Substitutions in a minibinder against the predicted antirepressor protein Cro

The target is the predicted antirepressor protein Cro, or possibly one domain of it: MNPTIKTAINIVGSQKKLGEACDVSQQAVYKWLHNKAKVSPEHVNSIVNATKGKIQAHQIRPDLPKLFPSPKTVPSA

The starting design is a minibinder of 71 residues: SSEYFGLSREEERTLERFLRRLIRRHRRENGRPVDEEEMYRRFRRVFHVEPSREGAEVIRRIVRRLEREMQ

Folding the sequences together gives this model.
Amino acid sequence: MNPTIKTAINIVGSQKKLGEACDVSQQAVYKWLHNKAKVSPEHVNSIVNATKGKIQAHQIRPDLPKLFPSPKTVPSA
Amino acid sequence: SSEYFGLSREEERTLERFLRRLIRRHRRENGRPVDEEEMYRRFRRVFHVEPSREGAEVIRRIVRRLEREMQ
Repeated sequence: MNPTIKTAINIVGSQKKLGEACDVSQQAVYKWLHNKAKVSPEHVNSIVNATKGKIQAHQIRPDLPKLFPSPKTVPSA
Repeated sequence: SSEYFGLSREEERTLERFLRRLIRRHRRENGRPVDEEEMYRRFRRVFHVEPSREGAEVIRRIVRRLEREMQ
């Protein structure tokens, strides 16, 4: 089970509700939850938005650190 | 070898899959190839991050290659 997706589901309320927020089927969310499919990049932001930023992009796809970098210290000006 | 600057193999595969989908959708909707700059703008919209200079060059090379493969 994917703990990040499980947390996202708990925040949003259900697998169905997360699917609606991401414009995907509940089956797609089930596959994310059970590690049957990785979240496609175009859906990473919809999960971030659906959870109001409580789940961040780098947590959803930690295998893609150059594409979804972890926030660090704010780059100095 | 897979020497895209700084990208892992999973990142490279993911980026190529993403770009291929966008190129196909663009051709279907507009009847013409996507240019590299539009692909770059769409990349930024999806990832909400500015790619590094090296990352932007990688994107341009991938898009150019995929467009040649799809003609």

The site on the target includes the helical residues Pro41, Glu42 and Asn45, with Lys38 and Ser40 in a loop beside them. Another loop supplies Arg61 and the run of Asp63, Leu64, Pro65, Lys66, Leu67, Phe68 and Pro69, mixing charged and hydrophobic side chains. The starting binder meets this surface with its first two helices and nearby loops. All structures and binding effects described here are computed estimates, and it would take experiments to confirm them.

Binder Gly55, in helix 3, has no lasting contact with the target. What does G55M do to predicted affinity?

It raises it. Met55 just grazes target Leu67, while binder Glu11 stops packing against that leucine. A hydrophobic side chain may help cover Leu67, and methionine also suits a helix better than glycine does, so the gain need not come from this light contact alone. G55M is carried forward.

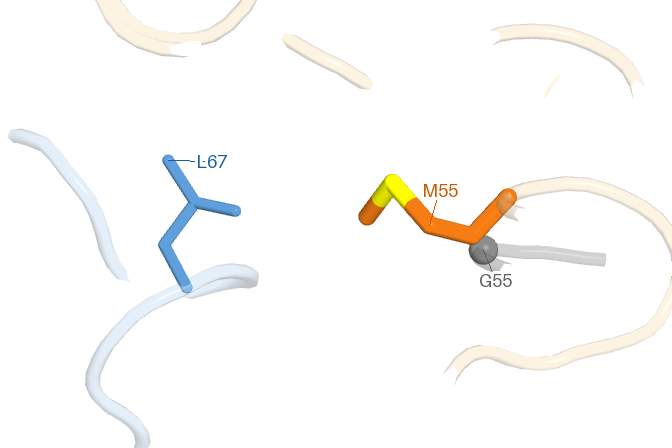
G55M is shown near target Leu67, with the old residue in gray, the new side chain in orange and the target in blue. Here and below, any dashes link polar atoms that lie close in one sampled model; the text counts only contacts that most of the models share.

Binder Thr14, in helix 1, rests against target Pro41, Leu64 and Leu67. Would ordering T14D give a better binder than the best design so far?

No, it is predicted to give a far worse one. The mutant cannot be placed on the target with confidence, so its contacts are unknown. Aspartate probably fares badly because its charge would have to give up water to sit among these nonpolar side chains. Thr14 stays.

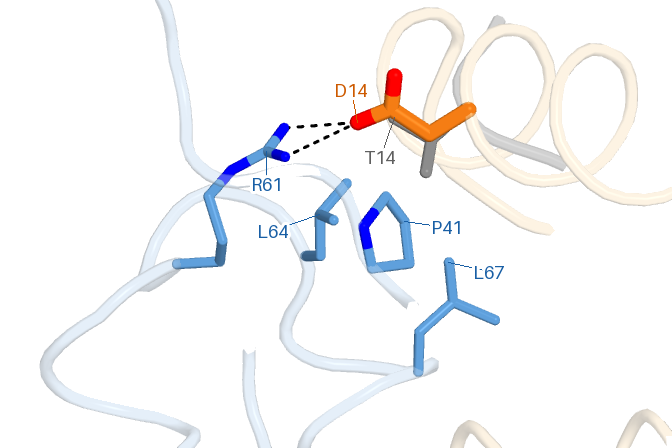
T14D is shown with target Pro41, Arg61, Leu64 and Leu67.

Binder Glu11, in helix 1, lies along target Leu64, Pro65 and Lys66 and hydrogen bonds to the Lys66 backbone. Should E11L be avoided?

Yes, predicted binding drops sharply, and no reliable bound arrangement emerges. Leucine offers hydrocarbon for packing, but its side chain has neither a charge nor a way to hydrogen bond. This suggests that the edge of the target loop needs a polar partner. The substitution is dropped.

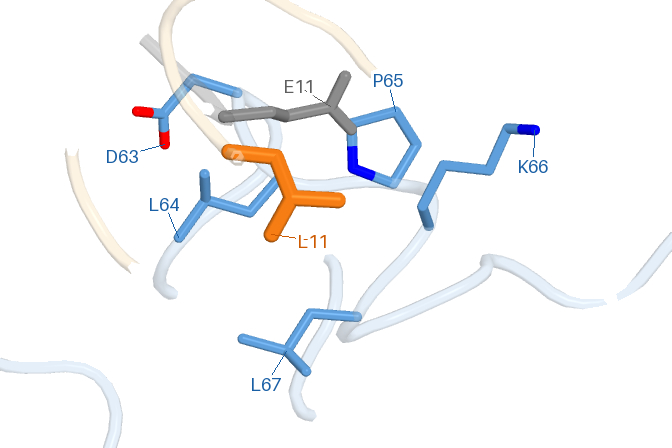
E11L is shown beside the target loop from Asp63 to Leu67.

A double mutant shortens the same Glu11 to aspartate and replaces binder Leu22, a helix 1 residue with no persistent target contact, with alanine. What happens to binding with E11D and L22A together?

It is predicted to go down a long way. Asp11 touches target Leu64, Lys66 and Leu67, losing Pro65, and its hydrogen bond moves to the backbone of Leu67. The shorter acid may hold the loop less favorably, or Ala22 may weaken the binder's own packing. The two effects cannot be separated here, and neither substitution is kept.

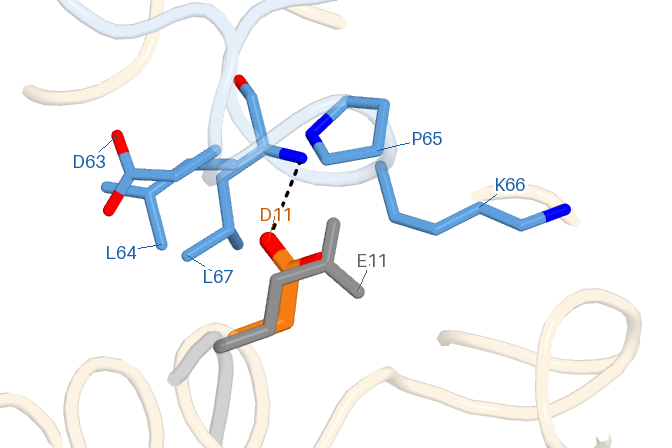
E11D is shown with target Asp63, Leu64, Pro65, Lys66 and Leu67.

Binder Phe18, in helix 1, only brushes target Glu42. What is the impact of F18R on binding strength?

Computed binding strength decreases greatly, and the mutant has no dependable position on the target. An arginine near a glutamate might look attractive, and the faint original contact does not explain so large a loss. Perhaps the ring supports the binder's fold or shelters neighboring hydrophobic contacts in a way that a charged group cannot. Phe18 is retained.

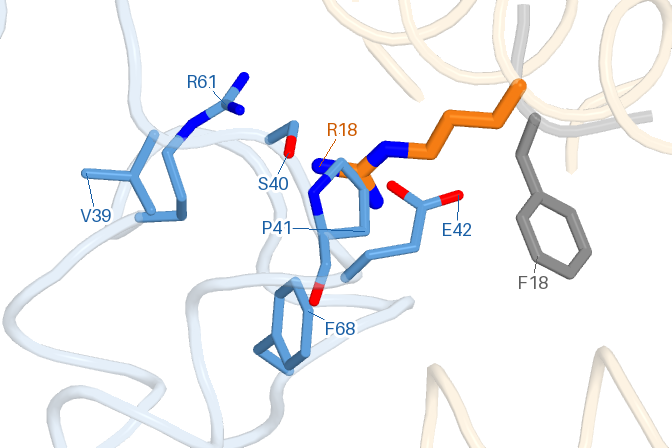
F18R is laid onto the earlier design's pose, near target Val39, Ser40, Pro41, Glu42, Arg61 and Phe68.

Binder Phe47, in helix 2, sits against target Pro41, Leu67 and Phe68. What does F47M do to affinity for the target?

It greatly reduces the predicted affinity, although Met47 reaches the same residues. Around it the interface shifts. Binder Leu15 gains contact with target Leu67, binder Phe18 settles against target Glu42, and binder Val49 trades target Pro69 for Phe68. Binder Val46 loses target Pro41, and binder His48 loses a hydrogen bond to target Asn45. A broad, rigid ring probably sets the fit here better than a flexible chain can, and Phe47 stays.

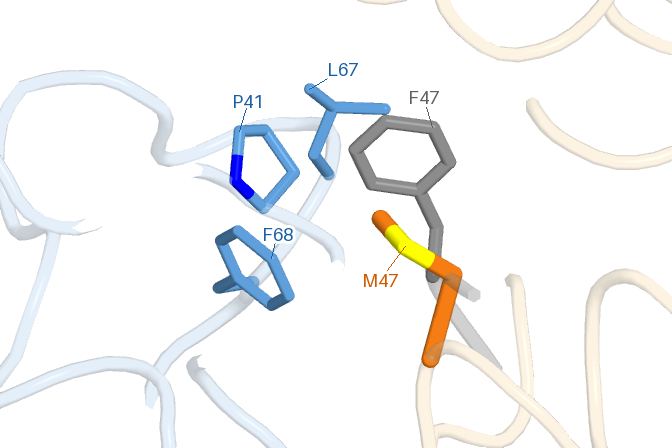
F47M is shown with target Pro41, Leu67 and Phe68.

Binder Ser8, in the loop before helix 1, makes only glancing contact with target Asp63. Would ordering S8N give a better binder?

No, it is expected to give a roughly equivalent one. Asn8 forms a hydrogen bond to the backbone of Asp63, but such a bond may do little more than replace those both groups already make with water. The best design so far keeps Ser8.

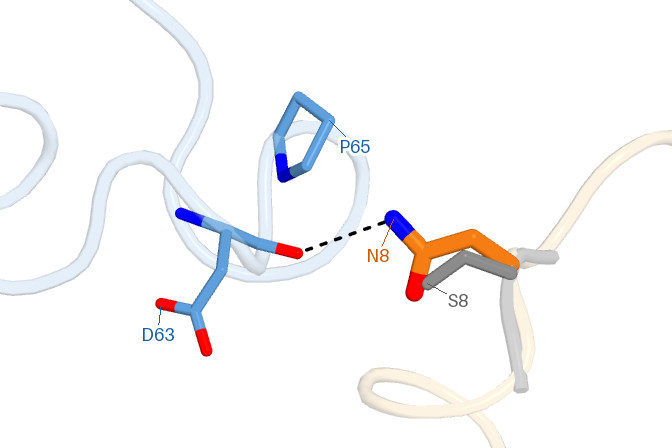
S8N is shown near target Asp63 and Pro65.

E11T puts a short, branched alcohol where binder Glu11 spans target Leu64, Pro65 and Lys66 and bonds to the Lys66 backbone. Should it be avoided?

Yes, modelled binding drops. Thr11 packs only against target Leu67, and the backbone hydrogen bond is gone. Binder Leu15 also picks up Leu67, while binder His48 loses its hydrogen bond to target Asn45. Threonine seems to lack the reach and charge for glutamate's job, though its small polar side chain is tolerated better than leucine. Glu11 remains.

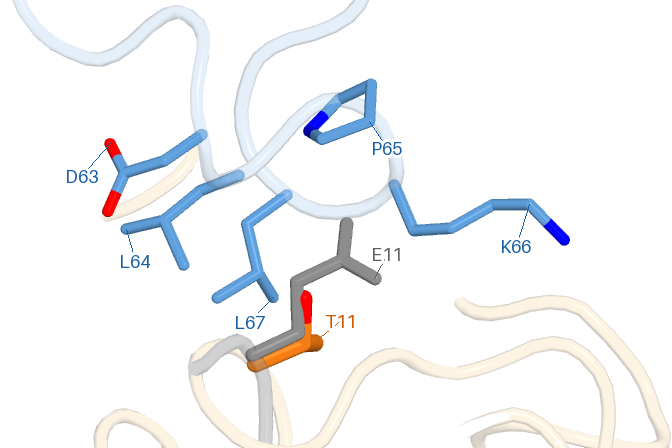
E11T is shown against target residues Asp63 through Leu67.

Binder Leu7, in the loop before helix 1, leans on target Lys66. What happens to binding in the L7F mutant?

It is predicted to stay about where it is. Phe7 leans on Lys66 too. Either side chain can presumably cover the hydrocarbon part of the lysine, and the larger ring finds no additional partner. L7F is not carried forward.

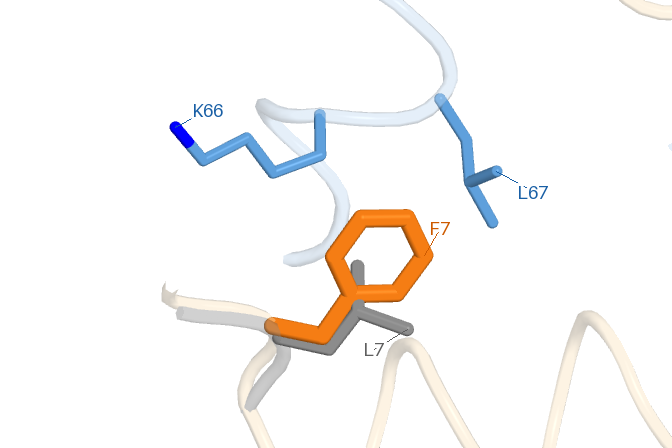
L7F is shown with target Lys66 and Leu67.

E11Q swaps the acid of binder Glu11, which bonds to the target Lys66 backbone and lies along Leu64 to Lys66, for an amide of similar size. What is its impact on binding strength?

Predicted binding strength decreases. Gln11 keeps the same packing and the same backbone hydrogen bond, so the contacts alone do not account for the loss. The missing charge is the likely cause, since a carboxylate is a stronger hydrogen bond acceptor and may also be drawn toward the positive Lys66. The glutamate is kept.

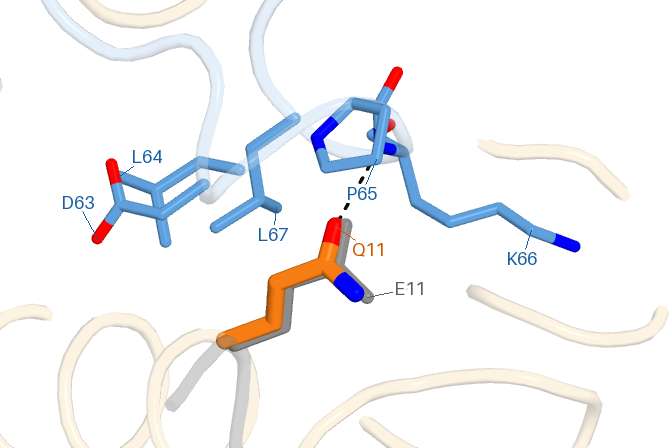
E11Q is shown alongside target Asp63, Leu64, Pro65, Lys66 and Leu67.

Binder Val49, in the loop after helix 2, touches target Pro69, while binder Glu11 holds the same target loop at Leu64 to Lys66. What do E11D and V49G together do to affinity?

They reduce the computed affinity severely, leaving no trustworthy model of the complex. Glycine removes the side chain that meets Pro69 and adds flexibility, while aspartate shortens the reach toward Lys66. Both mutants containing E11D do very poorly, which casts suspicion on it, but neither tests it alone. This pair is discarded.

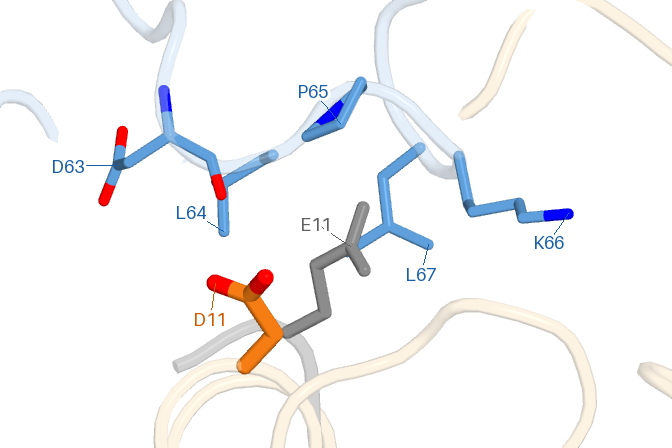
E11D is shown with the mutant laid onto the earlier design's pose, beside target Asp63 through Leu67.

E11K reverses the charge of binder Glu11 where it meets target Leu64, Pro65 and Lys66. Should this substitution be avoided?

Yes, predicted binding falls steeply, and the mutant's placement on the target becomes uncertain. Lysine's charged amine cannot accept a hydrogen bond from the backbone, and it would bring positive charge close to Lys66. Both probably count against it, and the best design so far is unchanged.

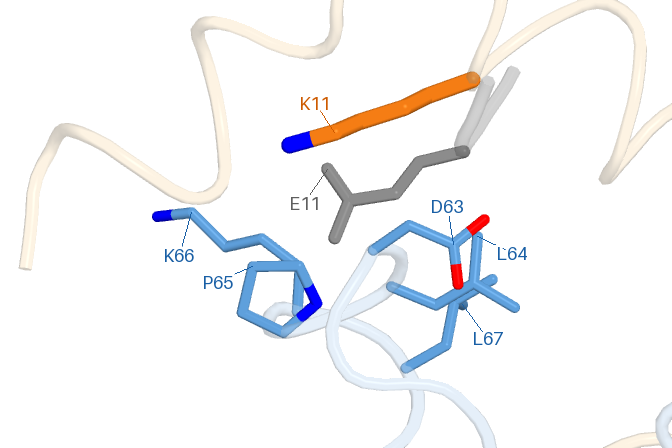
E11K is overlaid on the earlier design's pose, with target Asp63 through Leu67.

V49I adds a carbon to binder Val49, the loop residue resting on target Pro69. Should it be avoided?

No, it boosts predicted binding. Ile49 keeps Pro69 and also reaches target Leu67. The likely benefit is fuller coverage of the hydrophobic patch by a side chain that preserves valine's branching near the backbone. V49I joins G55M in the best design so far.

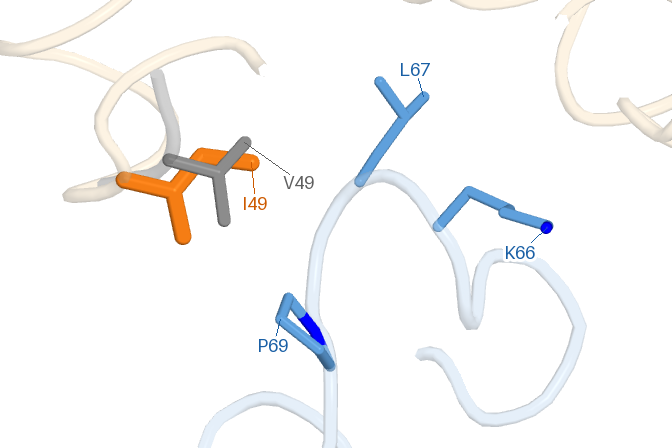
V49I is shown with target Lys66, Leu67 and Pro69.

Binder Phe47 contacts target Pro41, Leu67 and Phe68, and binder Ile49 now bridges target Leu67 and Pro69. What happens to binding when F47H and I49L are combined?

It is expected to go far down. His47 hydrogen bonds to the Leu67 backbone and still touches Leu67 and Phe68, but loses Pro41. Leu49 keeps only Pro69, and a salt bridge between binder Glu10 and target Lys38 disappears. The new polar bond apparently cannot make up for thinner hydrophobic packing, although the blame cannot be assigned to either substitution alone. Neither is adopted.

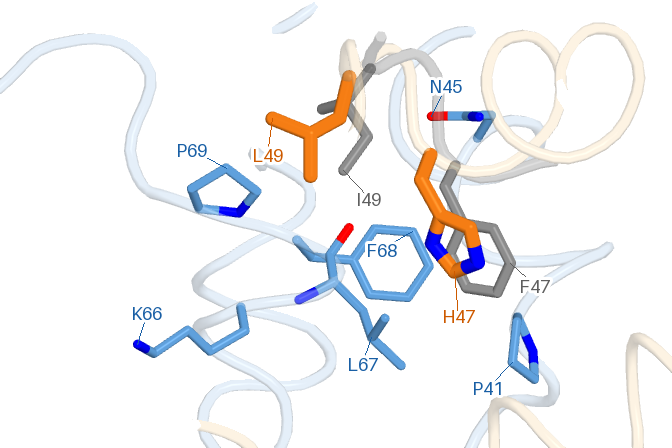
F47H and I49L are shown with target Pro41, Asn45 and Lys66 through Pro69.

Binder Gly6, in the loop before helix 1, lightly touches target Lys66, and binder Arg17, in helix 1, has no stable target contact. What is the impact of G6P with R17D on binding strength?

Modelled binding strength increases. The backbone of Pro6 hydrogen bonds to Lys66, while Asp17 has no lasting partner on the target. Proline may stiffen the loop in a shape suited to that bond, and Asp17 could alter longer-range electrostatics, so neither can take sole credit. Both are carried forward.

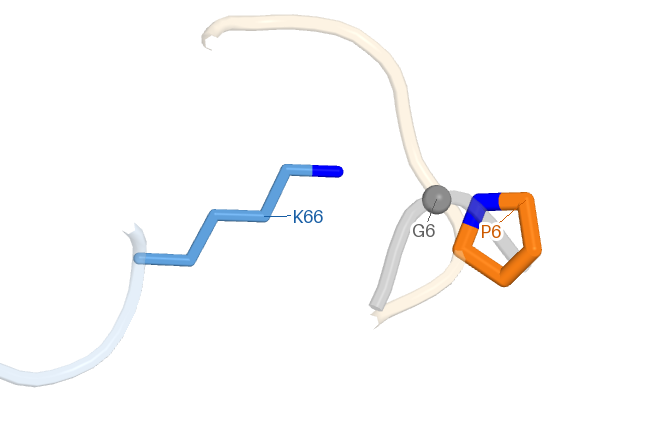
G6P is shown next to target Lys66.

Binder His48, in the loop after helix 2, lies against target Asn45. What does H48K do to affinity for the target?

It leaves the predicted affinity about the same. Lys48 also lies against Asn45, which suggests that this contact does not specifically require the histidine ring. His48 is kept.

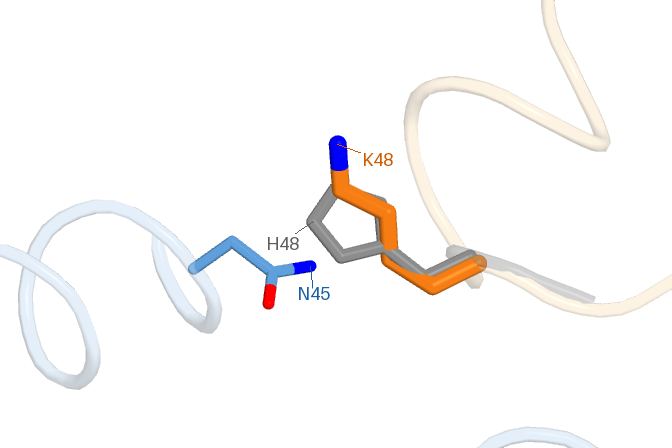
H48K is shown with target Asn45.

The best design overall carries G6P, R17D, V49I and G55M: SSEYFPLSREEERTLEDFLRRLIRRHRRENGRPVDEEEMYRRFRRVFHIEPSREMAEVIRRIVRRLEREMQ

It is predicted to bind far better than the starting design, and its interface is modelled with confidence.

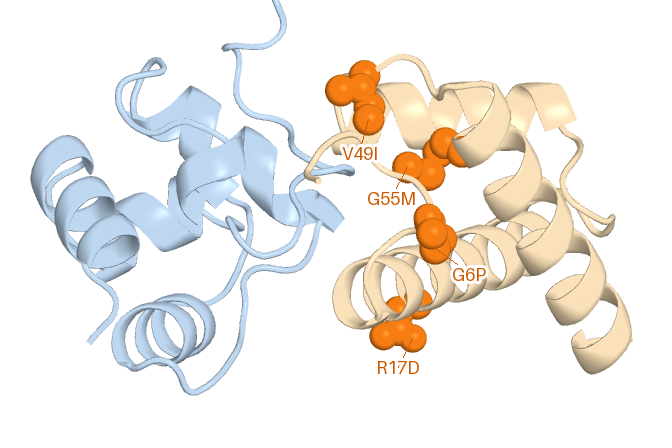
The whole final complex is shown with the target in pale blue, the binder in pale orange and the side chains that differ from the start as orange spheres.

The predictions favor a binder that covers target Pro41, Leu64, Leu67, Phe68 and Pro69 with closely fitting, largely nonpolar side chains. Binder Thr14, Phe43, Phe47, Ile49 and Met55 all gather around Leu67, and binder Val46 helps cover Pro41. Among the residues compared, the preferences are a small uncharged threonine at binder position 14, phenylalanine at 18 and 47, isoleucine at 49 and methionine at 55.

Beside that patch, the predictions favor glutamate at binder position 11, apparently for both its reach to the target Lys66 backbone and its negative charge. The backbones of binder Tyr4 and Pro6 also bond to Lys66, though Pro6 is supported only in combination with Asp17. Salt bridges link binder Glu10 to target Lys38 and Arg61, and binder Arg21 to target Glu42, but no substitution tests them directly. Binder positions 7, 8 and 48 each tolerate the alternative tried.

The predictions argue against aspartate at binder position 14, arginine at 18, a shorter, neutral or positive residue at 11, and giving up the phenyl ring at 47. They favor extending hydrophobic cover over target Leu67 while leaving the polar hold on the neighboring backbone intact.